The target was prepilin peptidase dependent protein B from Alteromonadaceae.

Target sequence: MACALSGLLISIVASYAAKSHVALSSLQHATSLEEDMRALKSTISQQLGRAGFIEEANILSPFIALSSGHSPASNVALGERSTEPSNSCITFAYDKNKDGAISQSQGELFGFRLNNKAIEYRVNGNTCEQGGWFDLTDPETLSVTQFSANRIHKGSWGSAYEIKISLQSIIDTEVQSHESFIVEVPNDG

Starting antibody Fv, with its heavy (H:) and light (L:) chains each numbered sequentially: VH: EVQLVQSGAEVKKPGSSVKVSCKASGGIDKDTHISWVRQAPGQGLEWMGGIFRLMDRANYAQKFQGRVTITADESTSTAYMELSSLRSEDTAVYYCARFSVEADEGVSWGQGTLVTVSS VL: NFMLTQPHSVSESPGKTVTISCTRSSGNIGDHPYYWYQQRPGSAPTTVIYRNNNRPSGVPDRFSGSIDSSSNSASLTISGLKTEDEADYYCQSMRFSPTNNVFGGGTKLTVL

Backbone model:
């Protein structure tokens, strides 16, 4: 009688402790995933929102300014790596050092893409198809299940892009985050 | 190539902390990544952690998680690595390494900072 | 996670060519950039190859880098070996990723 009651109580306590441990682990993974989402949203919004910026005070040639005014319809390009969904790569440029020009050698060609369940950051002006991008997320702990960019508006005062990001924890697949946000690009006209 | 100048050698007691600085002549902007790498006597290079200013996040190797803090101050162009709860096994040369992620450039290394932990 | 494996040592005569391998244990070698560092005794590392096959200013063109998907490896090739090339050489997978940023174990090059 006493041994049976002690065994039951030990089993109940062990089960409760295990459930509490699982819940704490799930909360830790959810917190980490939301921190990654917040960093991605902030970074993409800040970088893409600057697309097409050129410091006019330092333009070395008026023909560069006129050429920029007669550029293709957009300073932002949408594409994908051939193994990834449409519109999962966005590339753009801006005059980071404010010298009045945009150059690859000065690190002024930017971009974000989906590749192998990761969001990656553009390096060396590489195209959406080329390798050699830097990962911003770790596909061994975090799966990017969606990354897309769509232009939702283009007008005389700029453009706007809708960015969609979906993240899933590899460690705890029930932990997910889905975000859709708009980035206004005043210099994309 | 960017020049990195680190703070001078330090002798520390077990249980204390050390904070190593790394001043970058090319500055620390959003495109800058600063890594901290150590090398114990007779050993190879060991990555401790790094900071990518674009994401405003520091990442740490699991071995050092909870003991290391990496920060950067753009206004002074200086990165810092602080290692707490020092042990004798932490005796090593500590290097900073810097690159610009988008630019077509190599990695610059600091001269190294010897940290000796002795009882 | 993954490991980068380098030979512990290699040796070759002056004027010859040596290749130092850096084999990735899992994942695709070509997805992220690789870096090569030279370290002489008592000195800080210096970069000899960045982003797979690029040389920093001041590095002689007899240093070259490559990647090979079939062997899942990066390689540093030094032609026309000089006695001043005697050093330790490290490869690195350069990543921002929060889980790791990996160095190879290093290779001691001896020029006999």

All structures and changes in binding were predicted computationally, and none was measured in the laboratory.

## Trial 1: H:L54F

H:L54F was predicted to leave affinity unchanged. In CDR-H2, leucine lay against the target's T43, Q47 and Y121 (target residues carry no prefix), and its backbone hydrogen-bonded to T43. Phenylalanine preserved these contacts and reached L136, but the extra bulk brought no evident benefit and was not kept.

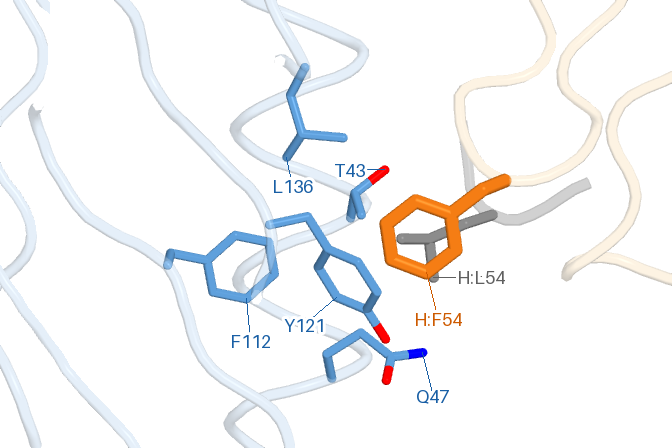
H:L54F beside T43, Q47, Y121 and L136, with the old side chain gray, the new one orange and target residues blue. Here and below, any dashes link polar atoms that lie close in one sampled model; the text follows the consensus of the predictions, so the two can differ.

## Trial 2: L:R95K

With L:R95K, binding was expected to be comparable. The CDR-L3 arginine formed salt bridges with D135 and D138, whereas lysine bridged only D135. New CDR-L1 contacts may have offset the loss. Arginine was retained.

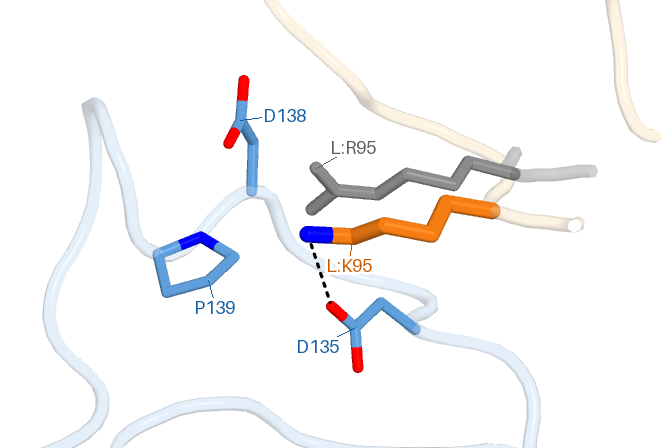
L:R95K beside target D135, D138 and P139.

## Trial 3: L:H32R

The L:H32R variant's predicted affinity was maintained. Like histidine, arginine in CDR-L1 rested against D135, and it added salt bridges to E120 and D135. These pairings may barely have repaid the cost of desolvating the charges. The edit was set aside.

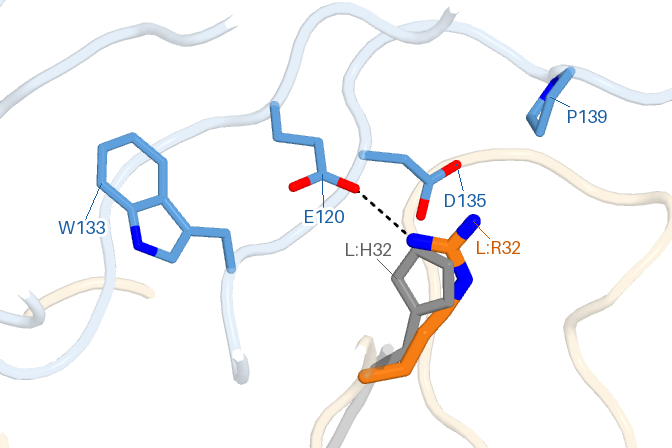
L:H32R beside target E120 and D135.

## Trial 4: L:M94V

L:M94V left computed affinity as it was and was not adopted. Both side chains only grazed F134, suggesting that this CDR-L3 position contributed little.

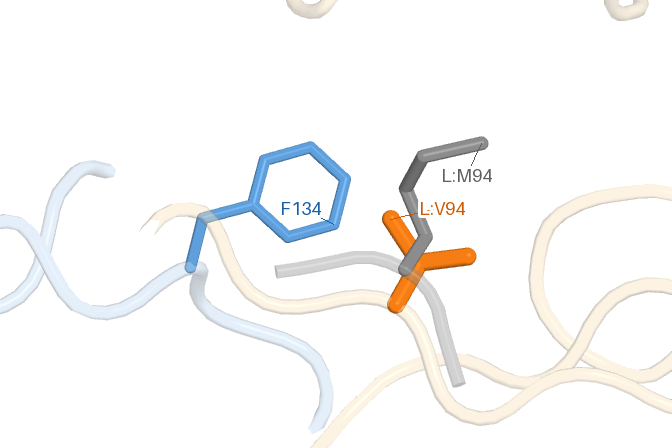
L:M94V beside target F134.

## Trial 5: L:D31L

With L:D31L, modelled binding was comparable. The CDR-L1 aspartate had no persistent partner, while leucine met N116. Elsewhere, H:E102 lost its hydrogen bond to Y121. The starting Fv remained the best design so far.

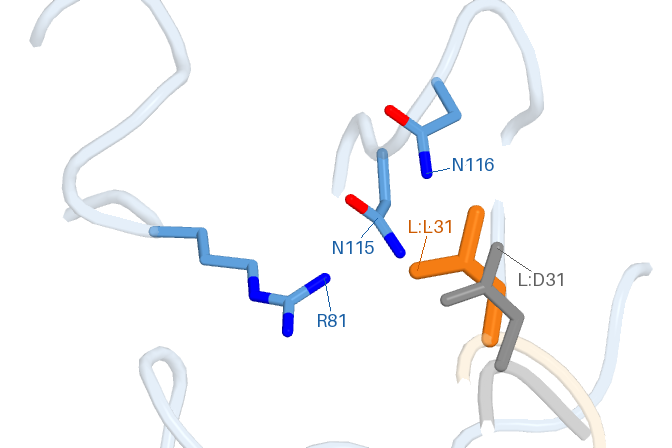
L:D31L beside target R81, N115 and N116.

## Trial 6: H:E102R

The H:E102R variant's predicted affinity increased, and the edit was carried forward. The CDR-H3 glutamate lay against G107, F110 and Y121 and hydrogen-bonded to Y121. Arginine kept these contacts and added hydrogen bonds to the backbone of target L109 and R122. Its longer reach and ability to donate hydrogen bonds to carbonyls plausibly explained the gain, although a new salt bridge between L:D31 and R81 also appeared.

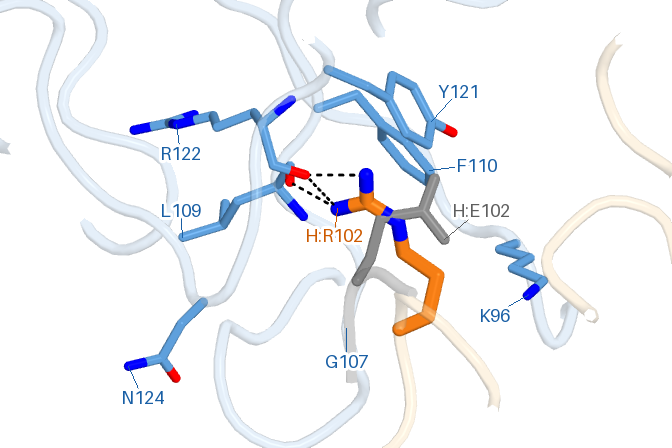
H:E102R beside target L109, F110, Y121 and R122.

## Trial 7: H:F52Y

H:F52Y was predicted to weaken affinity and was discarded. The CDR-H2 phenylalanine contacted Y121 and L136, but tyrosine kept only L136, and nearby H:L54 and H:M55 lost some packing against the target helix. The added hydroxyl may have been hard to accommodate in this largely nonpolar patch.

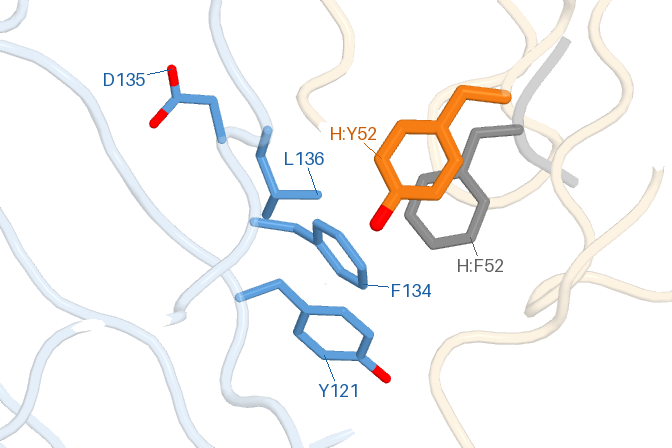
H:F52Y beside target Y121, F134 and L136.

## Trial 8: Edits in both chains

With H:K30E, H:F99L, L:D31N and L:P98S together, binding was expected to be better, and this became the best design so far. In CDR-H1, H:E30 replaced an unengaged lysine, hydrogen-bonding to Q47 and pairing its negative charge with R50. L:N31 engaged E140, whereas the aspartate had contacted R81, N116 and G132. H:L99 gave up packing on F134, and L:S98 only brushed D138, where proline had rested.

The pose also shifted. L:R24 now bridged to E140 and L:H32 hydrogen-bonded to D138, while H:F52 exchanged Y121 for F134 and H:R102 was left against V123. Better polar complementarity was a plausible cause, but no single edit could be credited.

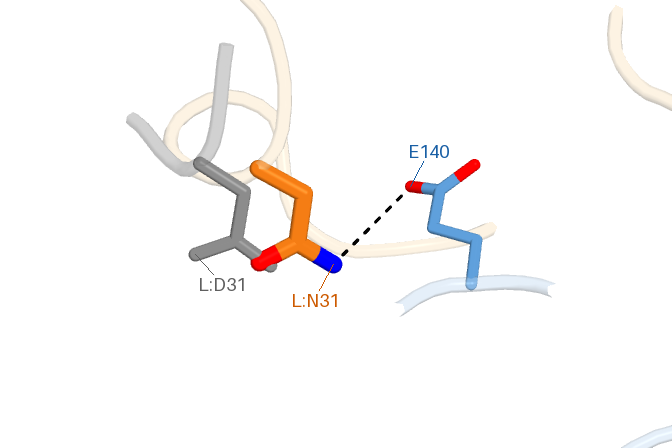
L:D31N beside target E140, with the old binder laid onto the new pose.

## Trial 9: Edits in CDR-H1 and CDR-H2

For the variant combining H:D29S, H:E30Q, H:L54R and H:R57L, predicted affinity fell sharply, and it was rejected. No reliable pose emerged, so only the former contacts offered clues. H:D29 had scarcely reached K96, but the other edits removed the charges pairing with R50 and D36 and put a charge into leucine's packing site. Any of these could have contributed.

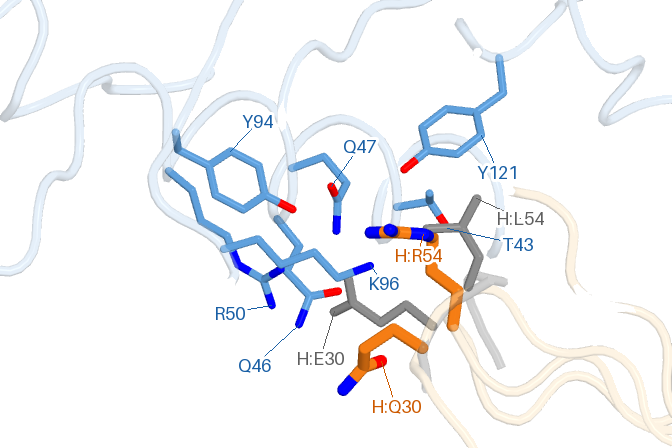
H:L54R and H:E30Q laid onto the earlier design's pose, beside target T43, Q47, R50 and Y121.

## Trial 10: Edits across four loops

Together, H:D31N, H:F52L, H:V101L and L:F96I left computed affinity unchanged and were not kept. H:N31 traded the K96 salt bridge for a hydrogen bond to Y121, and H:L101 preserved valine's packing on Y121 and F134. Replacing the phenylalanines cost contact with F134 and L136, perhaps balanced by H:L99 reaching F134 and H:R102 regaining L109 and F110.

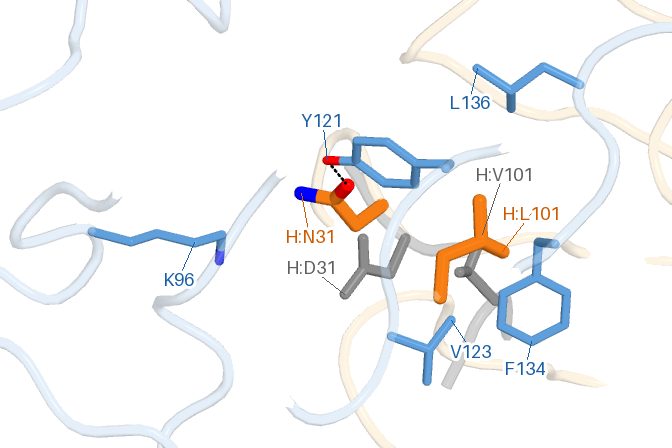
H:V101L and H:D31N beside target K96, Y121 and F134.

## Trial 11: Edits in CDR-H3 and the light chain

With H:R102K, L:H32N, L:M94F and L:S98P, binding was expected to be poorer, and the set was dropped. Lysine reached target L109, F110, Y121 and R122, but L:N32 lost histidine's hydrogen bond to D138 and most of its contact with E140. Neither L:F94 nor L:P98 engaged the target consistently. The hydrogen bond from H:E30 to Q47 also disappeared, and the decline could not be assigned to one edit.

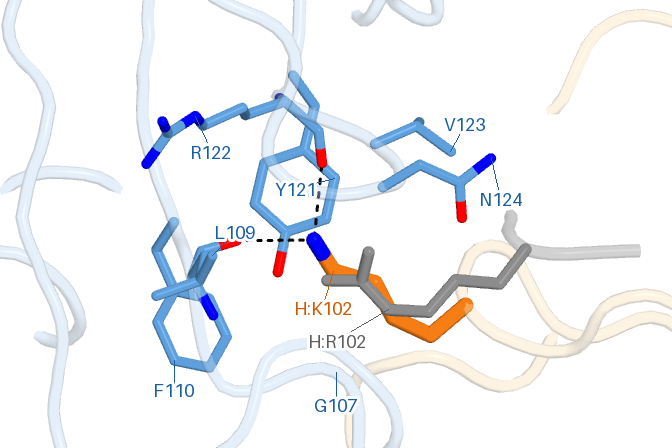
H:R102K beside target L109, F110, Y121 and R122.

## Trial 12: H:D31N

The H:D31N variant's modelled affinity was maintained. Neutral asparagine lost the salt bridge to K96, but H:E30 left Q47 and R50 to take it over, suggesting that the neighbouring acid could compensate. Aspartate was retained.

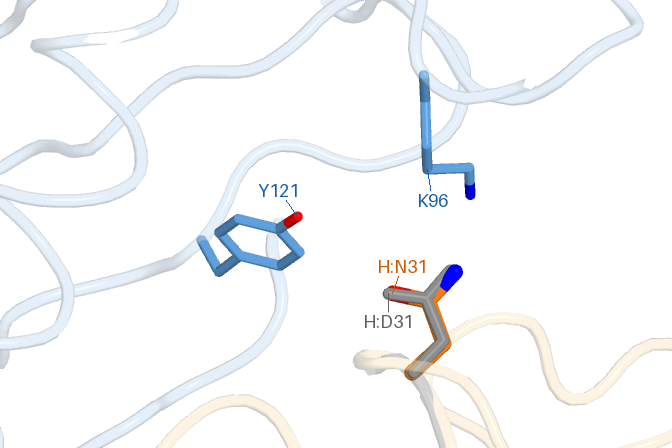
H:D31N beside target K96 and Y121.

## Trial 13: Edits across three loops

Combining H:M55Y, H:R57Y, H:R102D and L:S97F was predicted to weaken affinity greatly, and none was kept. Previously, H:M55 had nestled among A39, L40, T43 and L136, H:R57 had paired with D36, H:R102 had touched V123, and L:S97 had hydrogen-bonded to the D138 backbone. Crowding by the rings and loss of positive charge near acidic residues were possible causes, but the variant could not be placed reliably.

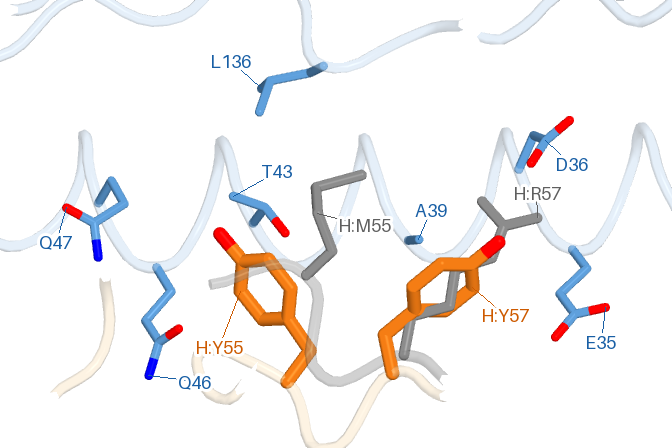
H:M55Y and H:R57Y laid onto the earlier design's pose, beside target D36, A39, T43 and L136.

## Trial 14: H:L54M

With H:L54M, modelled binding was poorer, so leucine stayed. Methionine contacted T43, Y121 and L136 but lost Q47 and the backbone hydrogen bond to T43, while H:M55 also left T43. Leucine and, in the earlier pose, phenylalanine had both preserved these contacts, suggesting that seating against the helix mattered beyond hydrophobicity alone.

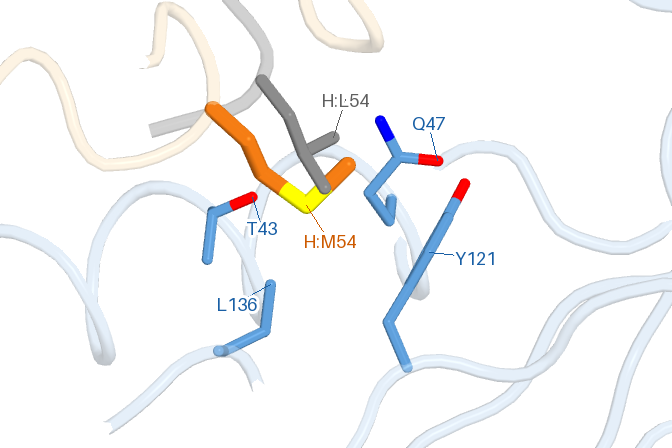
H:L54M beside target T43, Q47, Y121 and L136.

## Trial 15: H:D29E

The H:D29E variant's predicted affinity was maintained, and the edit was not adopted. Aspartate only skirted K96, and glutamate found no lasting partner. H:D31 lost its salt bridge to K96, which therefore appeared dispensable.

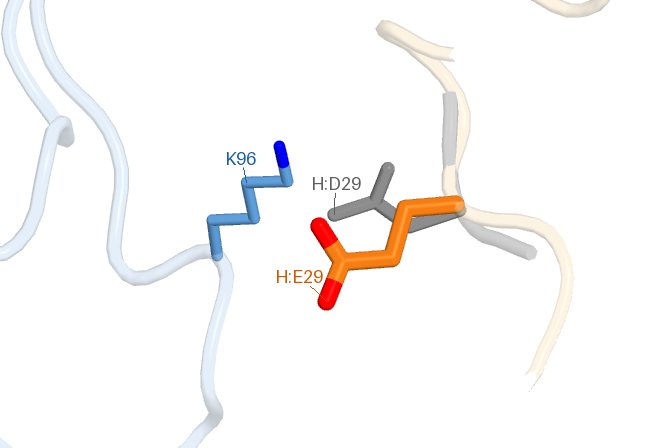
H:D29E beside target K96.

## Trial 16: H:V101W

H:V101W weakened computed affinity and was rejected. Tryptophan kept valine's packing on Y121 and F134 and extended to R122 and V123, so its own contacts did not explain the decline. Neighbouring H:R102 approached the like-charged K96, but that had also happened without penalty in trial 15.

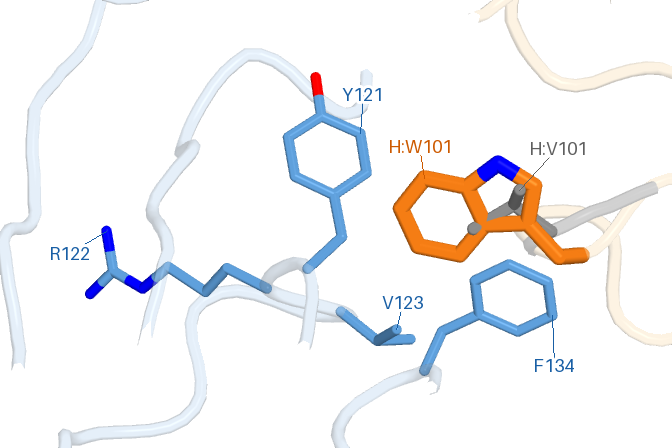
H:V101W beside target Y121, R122, V123 and F134.

## Trial 17: Edits in CDR-H1 and the light chain

With H:D31K, L:R51L, L:R95K and L:F96Y, binding was expected to be far poorer, and the set was discarded. H:K31 exchanged the K96 salt bridge for contacts with G107 and Y121, and L:L51 in CDR-L2 lost F134. L:K95 kept D135 but not D138 or P139, while L:Y96 stayed on F134. Elsewhere, H:E30 turned from Q47 and R50 to K96, and H:V101 lost Y121. These scattered losses may have acted together.

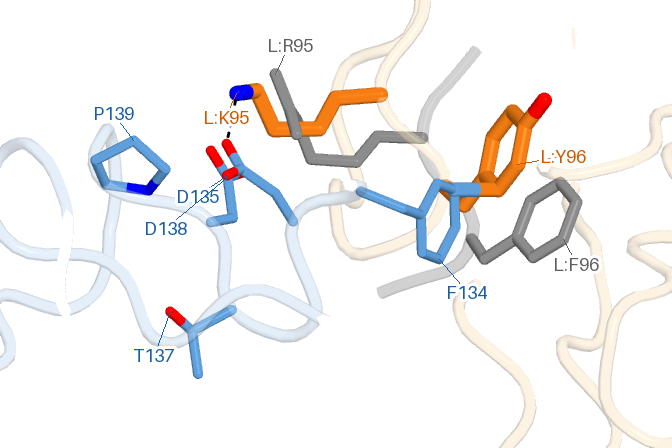
L:R95K and L:F96Y beside target F134, D135, D138 and P139.

## The resulting design

The best design overall came from trial 8 and carried H:K30E, H:F99L, H:E102R, L:D31N and L:P98S. It was predicted to bind far better than the starting Fv, with a confidently modelled interface.

Final sequence: VH: EVQLVQSGAEVKKPGSSVKVSCKASGGIDEDTHISWVRQAPGQGLEWMGGIFRLMDRANYAQKFQGRVTITADESTSTAYMELSSLRSEDTAVYYCARLSVRADEGVSWGQGTLVTVSS VL: NFMLTQPHSVSESPGKTVTISCTRSSGNIGNHPYYWYQQRPGSAPTTVIYRNNNRPSGVPDRFSGSIDSSSNSASLTISGLKTEDEADYYCQSMRFSSTNNVFGGGTKLTVL

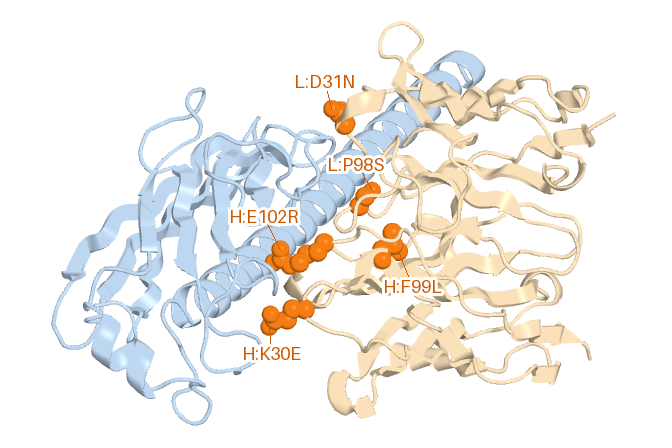
The final complex, with the target pale blue, the binder pale orange and side chains differing from the start as orange spheres.

The predictions favored a hydrophobic centre of moderate bulk: H:L54 and H:M55 against the helix around T43, with H:F52, H:V101 and L:F96 over the patch formed by Y121, F134 and L136. Around it they favored complementary polar groups, with acidic H:E30 and H:D31 facing R50 and K96, and basic H:R57, L:R95 and L:R24 facing D36, D135 and E140. L:N31, L:H32 and L:S97 supplied hydrogen bonds to the acidic loop. H:E102R was the only edit to improve predicted binding on its own, although its contacts later changed with the pose.

The predictions disfavored tyrosine at H:52, methionine at H:54 and tryptophan at H:101, and the worst results came from combinations that removed or reversed paired charges while also altering packing residues. Added contacts alone did not reliably improve predicted affinity.